Side-chain replacements in a minibinder against formamidopyrimidine-DNA glycosylase

An arginine in a target loop stands out at this site, meeting aromatic, polar and acidic side chains of the starting binder. The target is formamidopyrimidine-DNA glycosylase from Atribacterota, a DNA repair enzyme, and the binder has 81 residues. All structures and binding outcomes here are computed from models of the complex, not measured.

Target sequence: MPELPEVEVIRRELKEKIEESRILFVRVEDSQFYLPSDMILGKKINKLERKGKNLFLVLEDESSIFFHLGMTGRLLFSSREEPFPYLKVLLGLSSGFLSLTDQRKLGKVALLTREETEELLRQVGIDPLSPEYTEENFEKVLSGRKMRVKDFLLSQRYISGIGNIYASEILFRSSIHPEKRTNDLTPEEKKKLFITIPQVLKEAIAHQGTTIRNYVRSGGEQGEFQNSLLVYGKEGERCPCCGEKIVRKKIASRSTYFCPRCQMG

Starting binder: QDEEEYEAYRKAYEKEIKRFFKEFDKYQDSQDEEELRKLMKRVFEEFQRELGNESNPEFARYFFKRFKRFIQLVMRVFMDF

Structure prediction before any mutation:
Amino acid sequence: MPELPEVEVIRRELKEKIEESRILFVRVEDSQFYLPSDMILGKKINKLERKGKNLFLVLEDESSIFFHLGMTGRLLFSSREEPFPYLKVLLGLSSGFLSLTDQRKLGKVALLTREETEELLRQVGIDPLSPEYTEENFEKVLSGRKMRVKDFLLSQRYISGIGNIYASEILFRSSIHPEKRTNDLTPEEKKKLFITIPQVLKEAIAHQGTTIRNYVRSGGEQGEFQNSLLVYGKEGERCPCCGEKIVRKKIASRSTYFCPRCQMG
Amino acid sequence: QDEEEYEAYRKAYEKEIKRFFKEFDKYQDSQDEEELRKLMKRVFEEFQRELGNESNPEFARYFFKRFKRFIQLVMRVFMDF
């Protein structure tokens, strides 16, 4: 499932290939992935923007083509049209071809107005890599909340871009139990969490993201951060810090991996 | 003429989006999925009634479909289902 690091890797790669190019045609292979071709044909892509897991191709008229990759979405660039399996949307560009593929159809694509984009971005939580990610703002979104810290990280309303993989990794490196309530976090735990979030995400970006089963870069290559995971998917293996066995527990219907000694409640 | 009528529908649409997010904030506090389903049903019904009082059925259908798609997108952004 693509999270912030995977989407940012894709954004960085695509930026070099598609910014300033023009949309020459649109082919939609599935009605769930609606794009009005008459409203986007001929328009220039001014820039690629990201907030959390949300990717925007900002067009010259300030409208945006929105992408969310869900669990199995891939966004692939090629110099020629390729017969990728599970193709849902194809954009023919002056620079090549941009293909959205999605086996499970849990992703989204849409043409958004500037106003729709602004309203959506107003509601999406603080991006951990943005200038708005400050200790003051982190405390503001955390203050008054009485929820499991894992749910706080996953909600996208407070901090954006963290999914199941990086929530487990972040909480391990912060030494915080995933079920600990946000109102029970000590000042030291809050500070550790604040620092650890961007630290883990930046490291993942530097390793081209995490591939478990589906994520690929825009050219089809796997990420490399799966080789650096400390707890995710490691039920029964030894904690790299203390040797205790890593446990798996379902929290909010999602598998959560943690060290019960390092991450005490 | 049509531009003025379109603008009126567009303003109604933007108002309903803002109204939805005010209600959605309450869901985020409760984390109750049944309340979320009820919220979605209510906002669709309210917007449909508002558009039914307007004189242009084509604009009404267009903005209702757009509203529905936008809310479904919001659900993808903020919910894992």

That arginine is Arg157. Nearby, a target helix presents Glu115, Glu116, Glu119, Leu120 and Gln123, and strands contribute Phe66, Lys108, Leu112 and Arg254. The binder engages this surface with helices 1 and 3 and adjoining loops. Each candidate is made from and compared with the reference, the best design so far. All replacements are in the binder.

(1) Asp80Gly comes out far behind the starting design in the prediction. Asp80, in the binder's C-terminal loop, forms a salt bridge with target Arg254, whereas glycine offers only a backbone hydrogen bond. Binder Arg76 also loses target His68, and binder Val77 loses target Leu120. In this design, the charge pair may help hold the end of helix 3 in place.

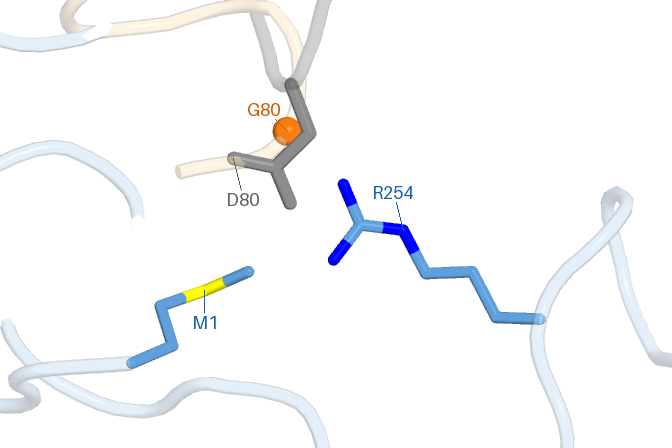
Asp80Gly beside target Met1 and Arg254, with the old side chain in gray, the new residue in orange and target residues in blue. Dashes in these pictures mark polar contacts in a single prediction; some don't hold up in repeat predictions, and the text doesn't count them.

(2) Asp29Asn with Phe70Met is expected to reduce affinity sharply. In the loop after helix 1, the neutral asparagine gives up a salt bridge to target Arg145 and only grazes Met147 and Tyr158. On helix 3, methionine keeps the phenylalanine's contact with target Glu116 but not with Leu112. Either the lost charge or the lost ring could be responsible, and the starting design remains the reference.

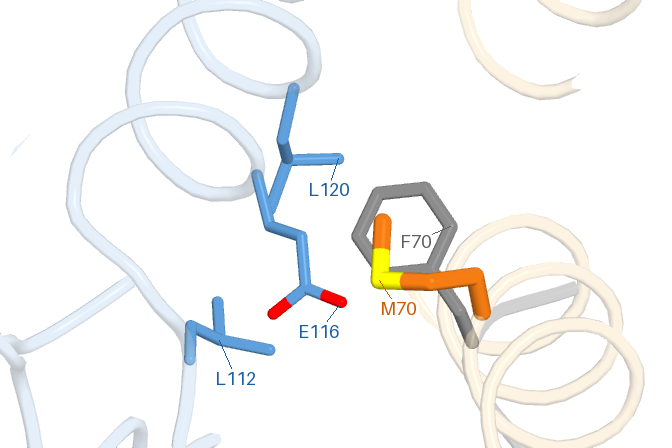
Phe70Met with target Leu112, Glu116 and Leu120.

(3) With Gln31Arg and Phe78Leu, the modelled interaction gets stronger. Loop residue 31 goes from no persistent contact to a glancing one with target Met147. At the end of helix 3, leucine still lies against target Gln123, Val124 and Arg157, but releases Gln156. Binder Phe70, Leu73 and Val74 gain contacts with target Glu119, Lys108 and Leu120, respectively, while Arg76 and Val77 shed some of theirs. The smaller leucine may let the helix settle differently, although its effect cannot be separated from the arginine's. Both replacements enter the reference.

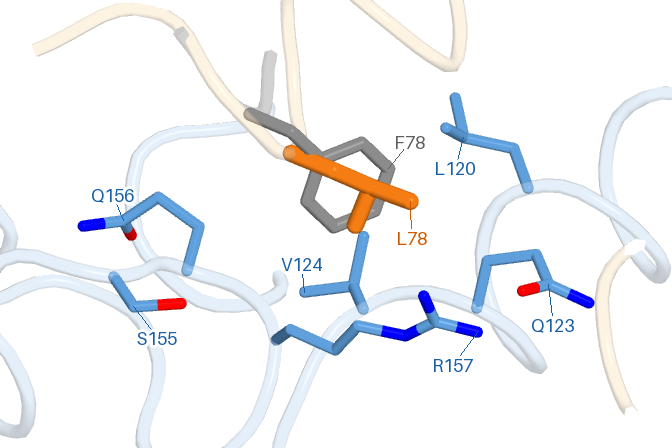
Phe78Leu among target Leu120, Gln123, Val124, Ser155, Gln156 and Arg157.

(4) Arg66Tyr with Phe81Gly is far inferior by the score. The model cannot place this binder reliably, so no new contacts can be described. In the reference, Arg66 on helix 3 forms a salt bridge with target Glu116, while the terminal Phe81 has no lasting contact. Removing the positive charge is the likelier cause, but it is not tested alone.

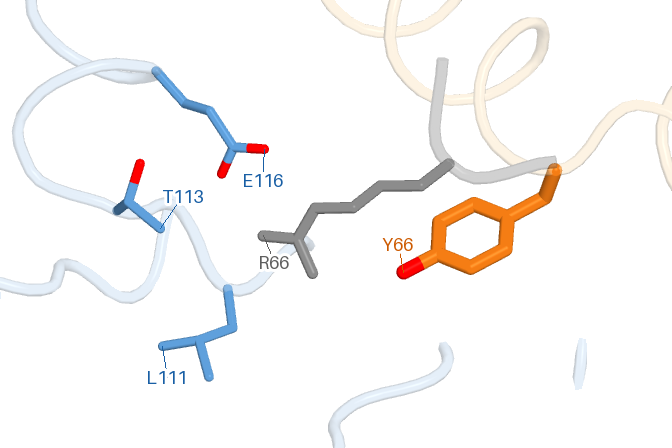
Arg66Tyr near target Leu111, Thr113 and Glu116.

(5) Phe21Tyr with Leu78Phe is predicted to destabilize the complex severely. Tyrosine on helix 1 retains contact with target Glu119 and Gln123, and the restored Phe78 exchanges target Arg157 for Gln156. The binder shifts, losing the very contacts that Phe70, Leu73 and Val74 gained in candidate 3. This is consistent with leucine fitting better at position 78, though the added hydroxyl at position 21 may also contribute.

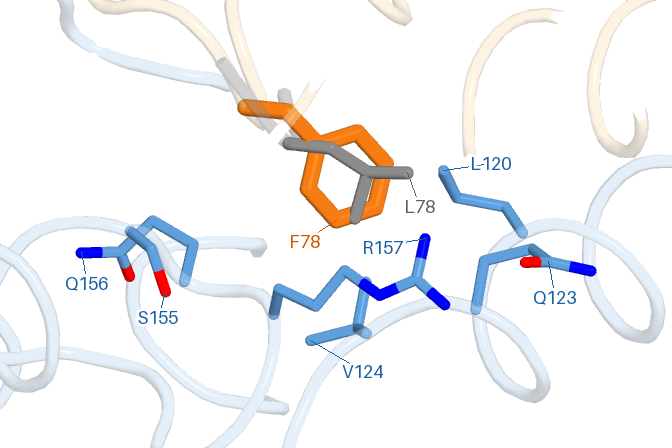
Leu78Phe among target Leu120, Gln123, Val124, Ser155, Gln156 and Arg157.

(6) Val74Ile leaves the prediction essentially level. Both branched side chains rest against target Leu120 and Gln123 from helix 3, while binder Gln28 loses target Arg157 and binder Val77 loses Leu120. The extra carbon seems to be accommodated without net benefit, and valine stays.

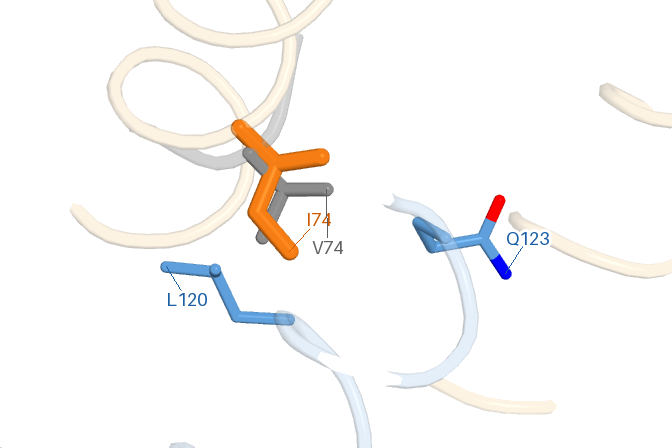
Val74Ile against target Leu120 and Gln123.

(7) Phe70Trp makes the modelled interaction much weaker. Tryptophan keeps target Leu112 and Glu116 and reaches Leu120 instead of Glu119. Its binder neighbour Val74 loses both Leu120 and Gln123, and Leu73 trades target Lys108 for Leu120. The larger ring probably crowds helix 3 out of its seat, and new contacts elsewhere, including a hydrogen bond from binder Asp29 to target Tyr158, do not compensate.

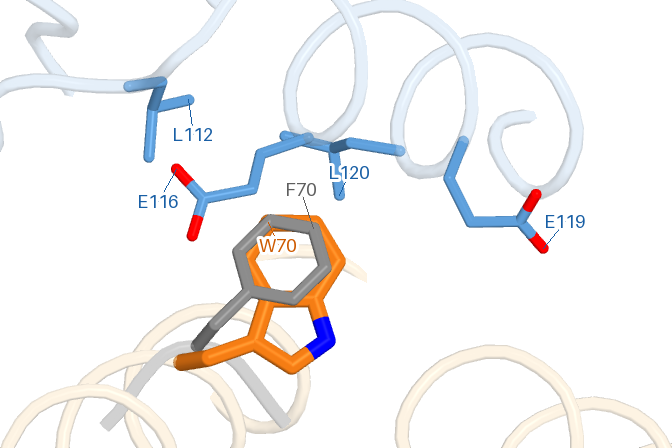
Phe70Trp with target Leu112, Glu116, Glu119 and Leu120.

(8) Glu14Met is expected to enhance affinity. The original glutamate on helix 1 sits close to target Glu115, pairing two negative charges. Methionine instead lies against Glu115, and binder Arg10 now forms a salt bridge with that residue. Relief of repulsion, added packing and the new charge pair plausibly all contribute. This candidate becomes the reference.

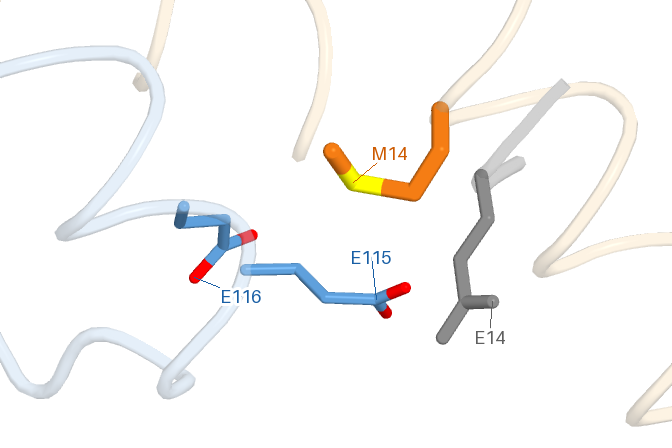
Glu14Met beside target Glu115 and Glu116.

(9) Asp80Gly, applied to the new reference, scores about the same as it. The salt bridge to target Arg254 again disappears, and glycine only brushes Gln156 and Arg254. Unlike in candidate 1, no other contacts are lost, so the revised interface may depend less on this anchor. Asp80 is retained.

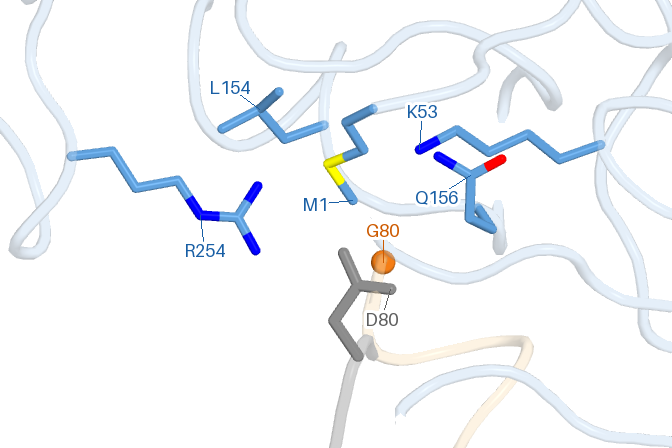
Asp80Gly with target Met1, Lys53, Leu154, Gln156 and Arg254.

(10) Phe21Leu with Asp25Leu comes out behind in the prediction. On helix 1, Leu21 still meets target Glu119 and Gln123. Leu25 lies against target Arg157 and makes a backbone hydrogen bond to it, where the aspartate had by now only marginal contact. Binder Lys18 gains target Glu119 while Ile17 and Phe70 lose it, and binder Asp29 replaces Gln28 as a hydrogen-bond partner of target Tyr158. The loss of the ring, or of an acid near Arg157, could matter, but these mixed changes identify no clear cause.

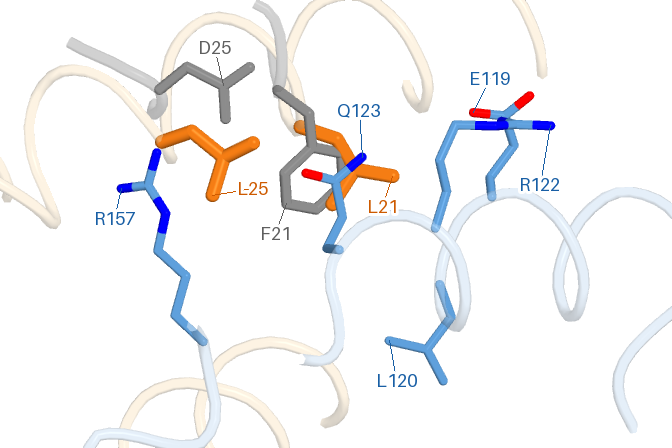
Phe21Leu and Asp25Leu with target Glu119, Leu120, Arg122, Gln123 and Arg157.

(11) Val77Tyr is predicted to destabilize the complex. Valine on helix 3 sits against the hydrophobic target residues Phe66 and Leu120. Tyrosine reaches instead to His68 and Lys108 and hydrogen-bonds to the backbone of target Leu106, while binder Gln28 loses its bond to target Tyr158. The ring appears too large for the valine's niche, and its new contacts do not make up for leaving it.

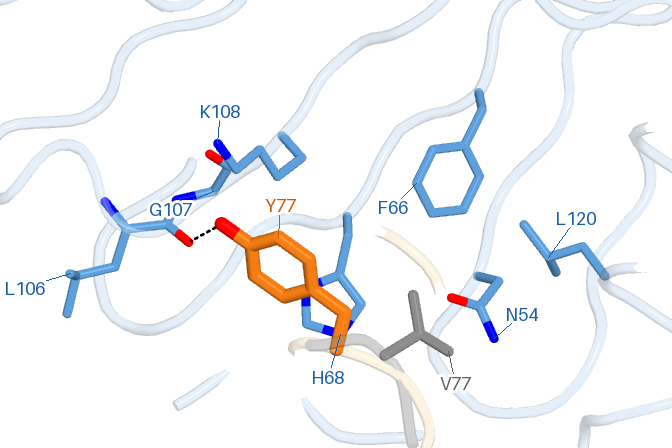
Val77Tyr among target Asn54, Phe66, His68, Leu106, Gly107, Lys108 and Leu120.

(12) Lys18Arg with Phe81Ile produces no appreciable change in predicted affinity. On helix 1, a faint contact with target Glu119 gives way to a salt bridge with Glu115. The previously unengaged terminal residue gains a backbone hydrogen bond to target Arg254. The added bonds do not explain the flat result, though Glu115 already has a partner in binder Arg10. Neither replacement is kept.

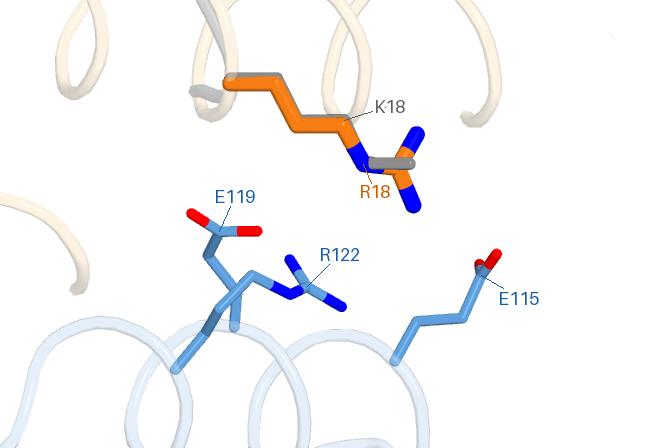
Lys18Arg near target Glu115, Glu119 and Arg122.

(13) Arg31Glu with Val77Ser is inferior by the score. Arg31 lightly touches target Asp151 in the reference, whereas glutamate finds no consistent partner. Serine hydrogen-bonds to target Asn54 but abandons Phe66 and Leu120, and binder Leu73 loses target Lys108. As with tyrosine, leaving the hydrophobic patch is a plausible cost, although the charge reversal at position 31 may share the blame.

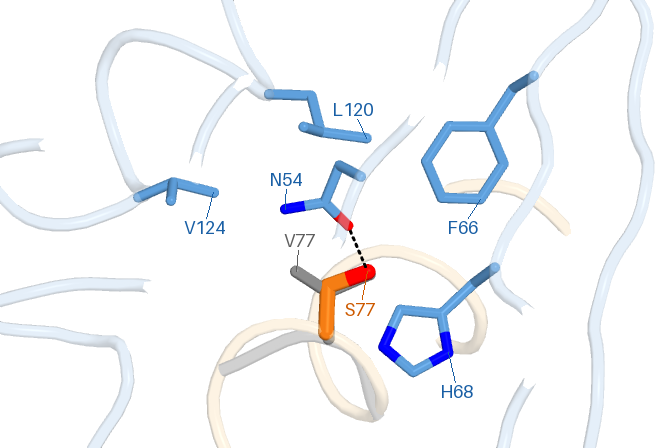
Val77Ser with target Asn54, Phe66, His68, Leu120 and Val124.

(14) Tyr27Ile comes out roughly even in the prediction. This loop position makes a backbone hydrogen bond to target Arg157 as tyrosine and only skims it as isoleucine. Neither the ring nor that bond appears essential, and the reference is unchanged.

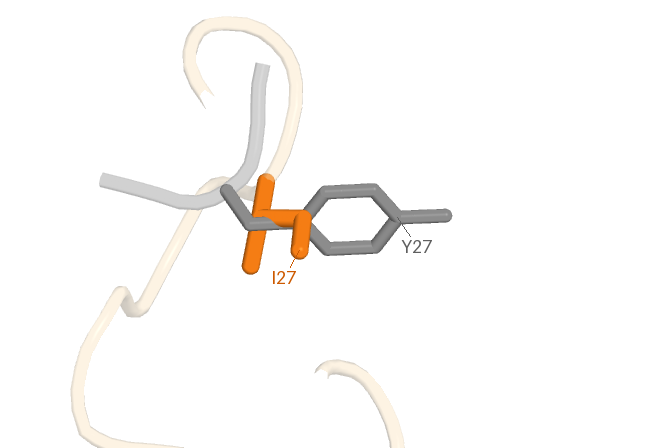
Tyr27Ile, with no target residue close enough to be drawn.

The best design overall is candidate 8, carrying Glu14Met, Gln31Arg and Phe78Leu. It comes out far ahead of the starting design in the prediction, and its interface is modelled with confidence.

Final binder: QDEEEYEAYRKAYMKEIKRFFKEFDKYQDSRDEEELRKLMKRVFEEFQRELGNESNPEFARYFFKRFKRFIQLVMRVLMDF

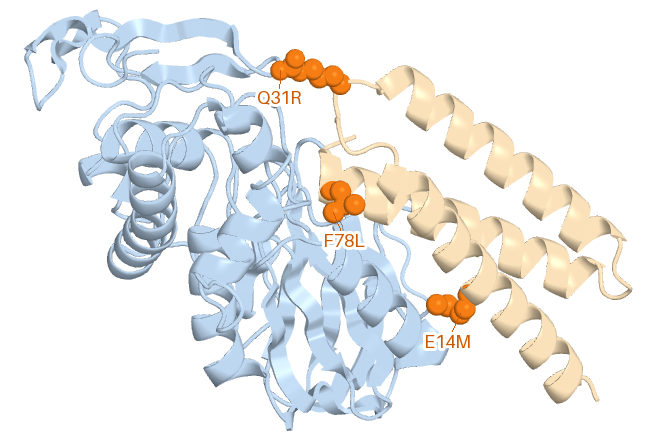
The final complex, with the target in pale blue, the binder in pale orange and side chains that differ from the start as orange spheres.

Against this target, the predictions favor a closely fitted hydrophobic face on binder helix 3. Phe70 covers target Leu112 and Glu116, Leu73 and Val77 meet Phe66, valine or isoleucine at 74 meets Leu120, and Leu78 lies against Gln123, Val124 and Arg157. Tryptophan at 70 and tyrosine at 77 are best avoided. Methionine at 70, serine at 77 and phenylalanine at 78 are also suspect, though each is seen to lose only alongside another replacement.

Along the target's acidic helix, the predictions favor neutral or positive binder side chains: methionine rather than glutamate at 14, Arg10 facing Glu115 and, on less direct evidence, Arg66 facing Glu116 and Phe21 against Glu119 and Gln123. Binder position 27 is more permissive, and the value of the Asp80 bridge to target Arg254 depends on the rest of the design. Extra hydrogen bonds or salt bridges do not by themselves raise predicted affinity, and they are a poor exchange for hydrophobic fit.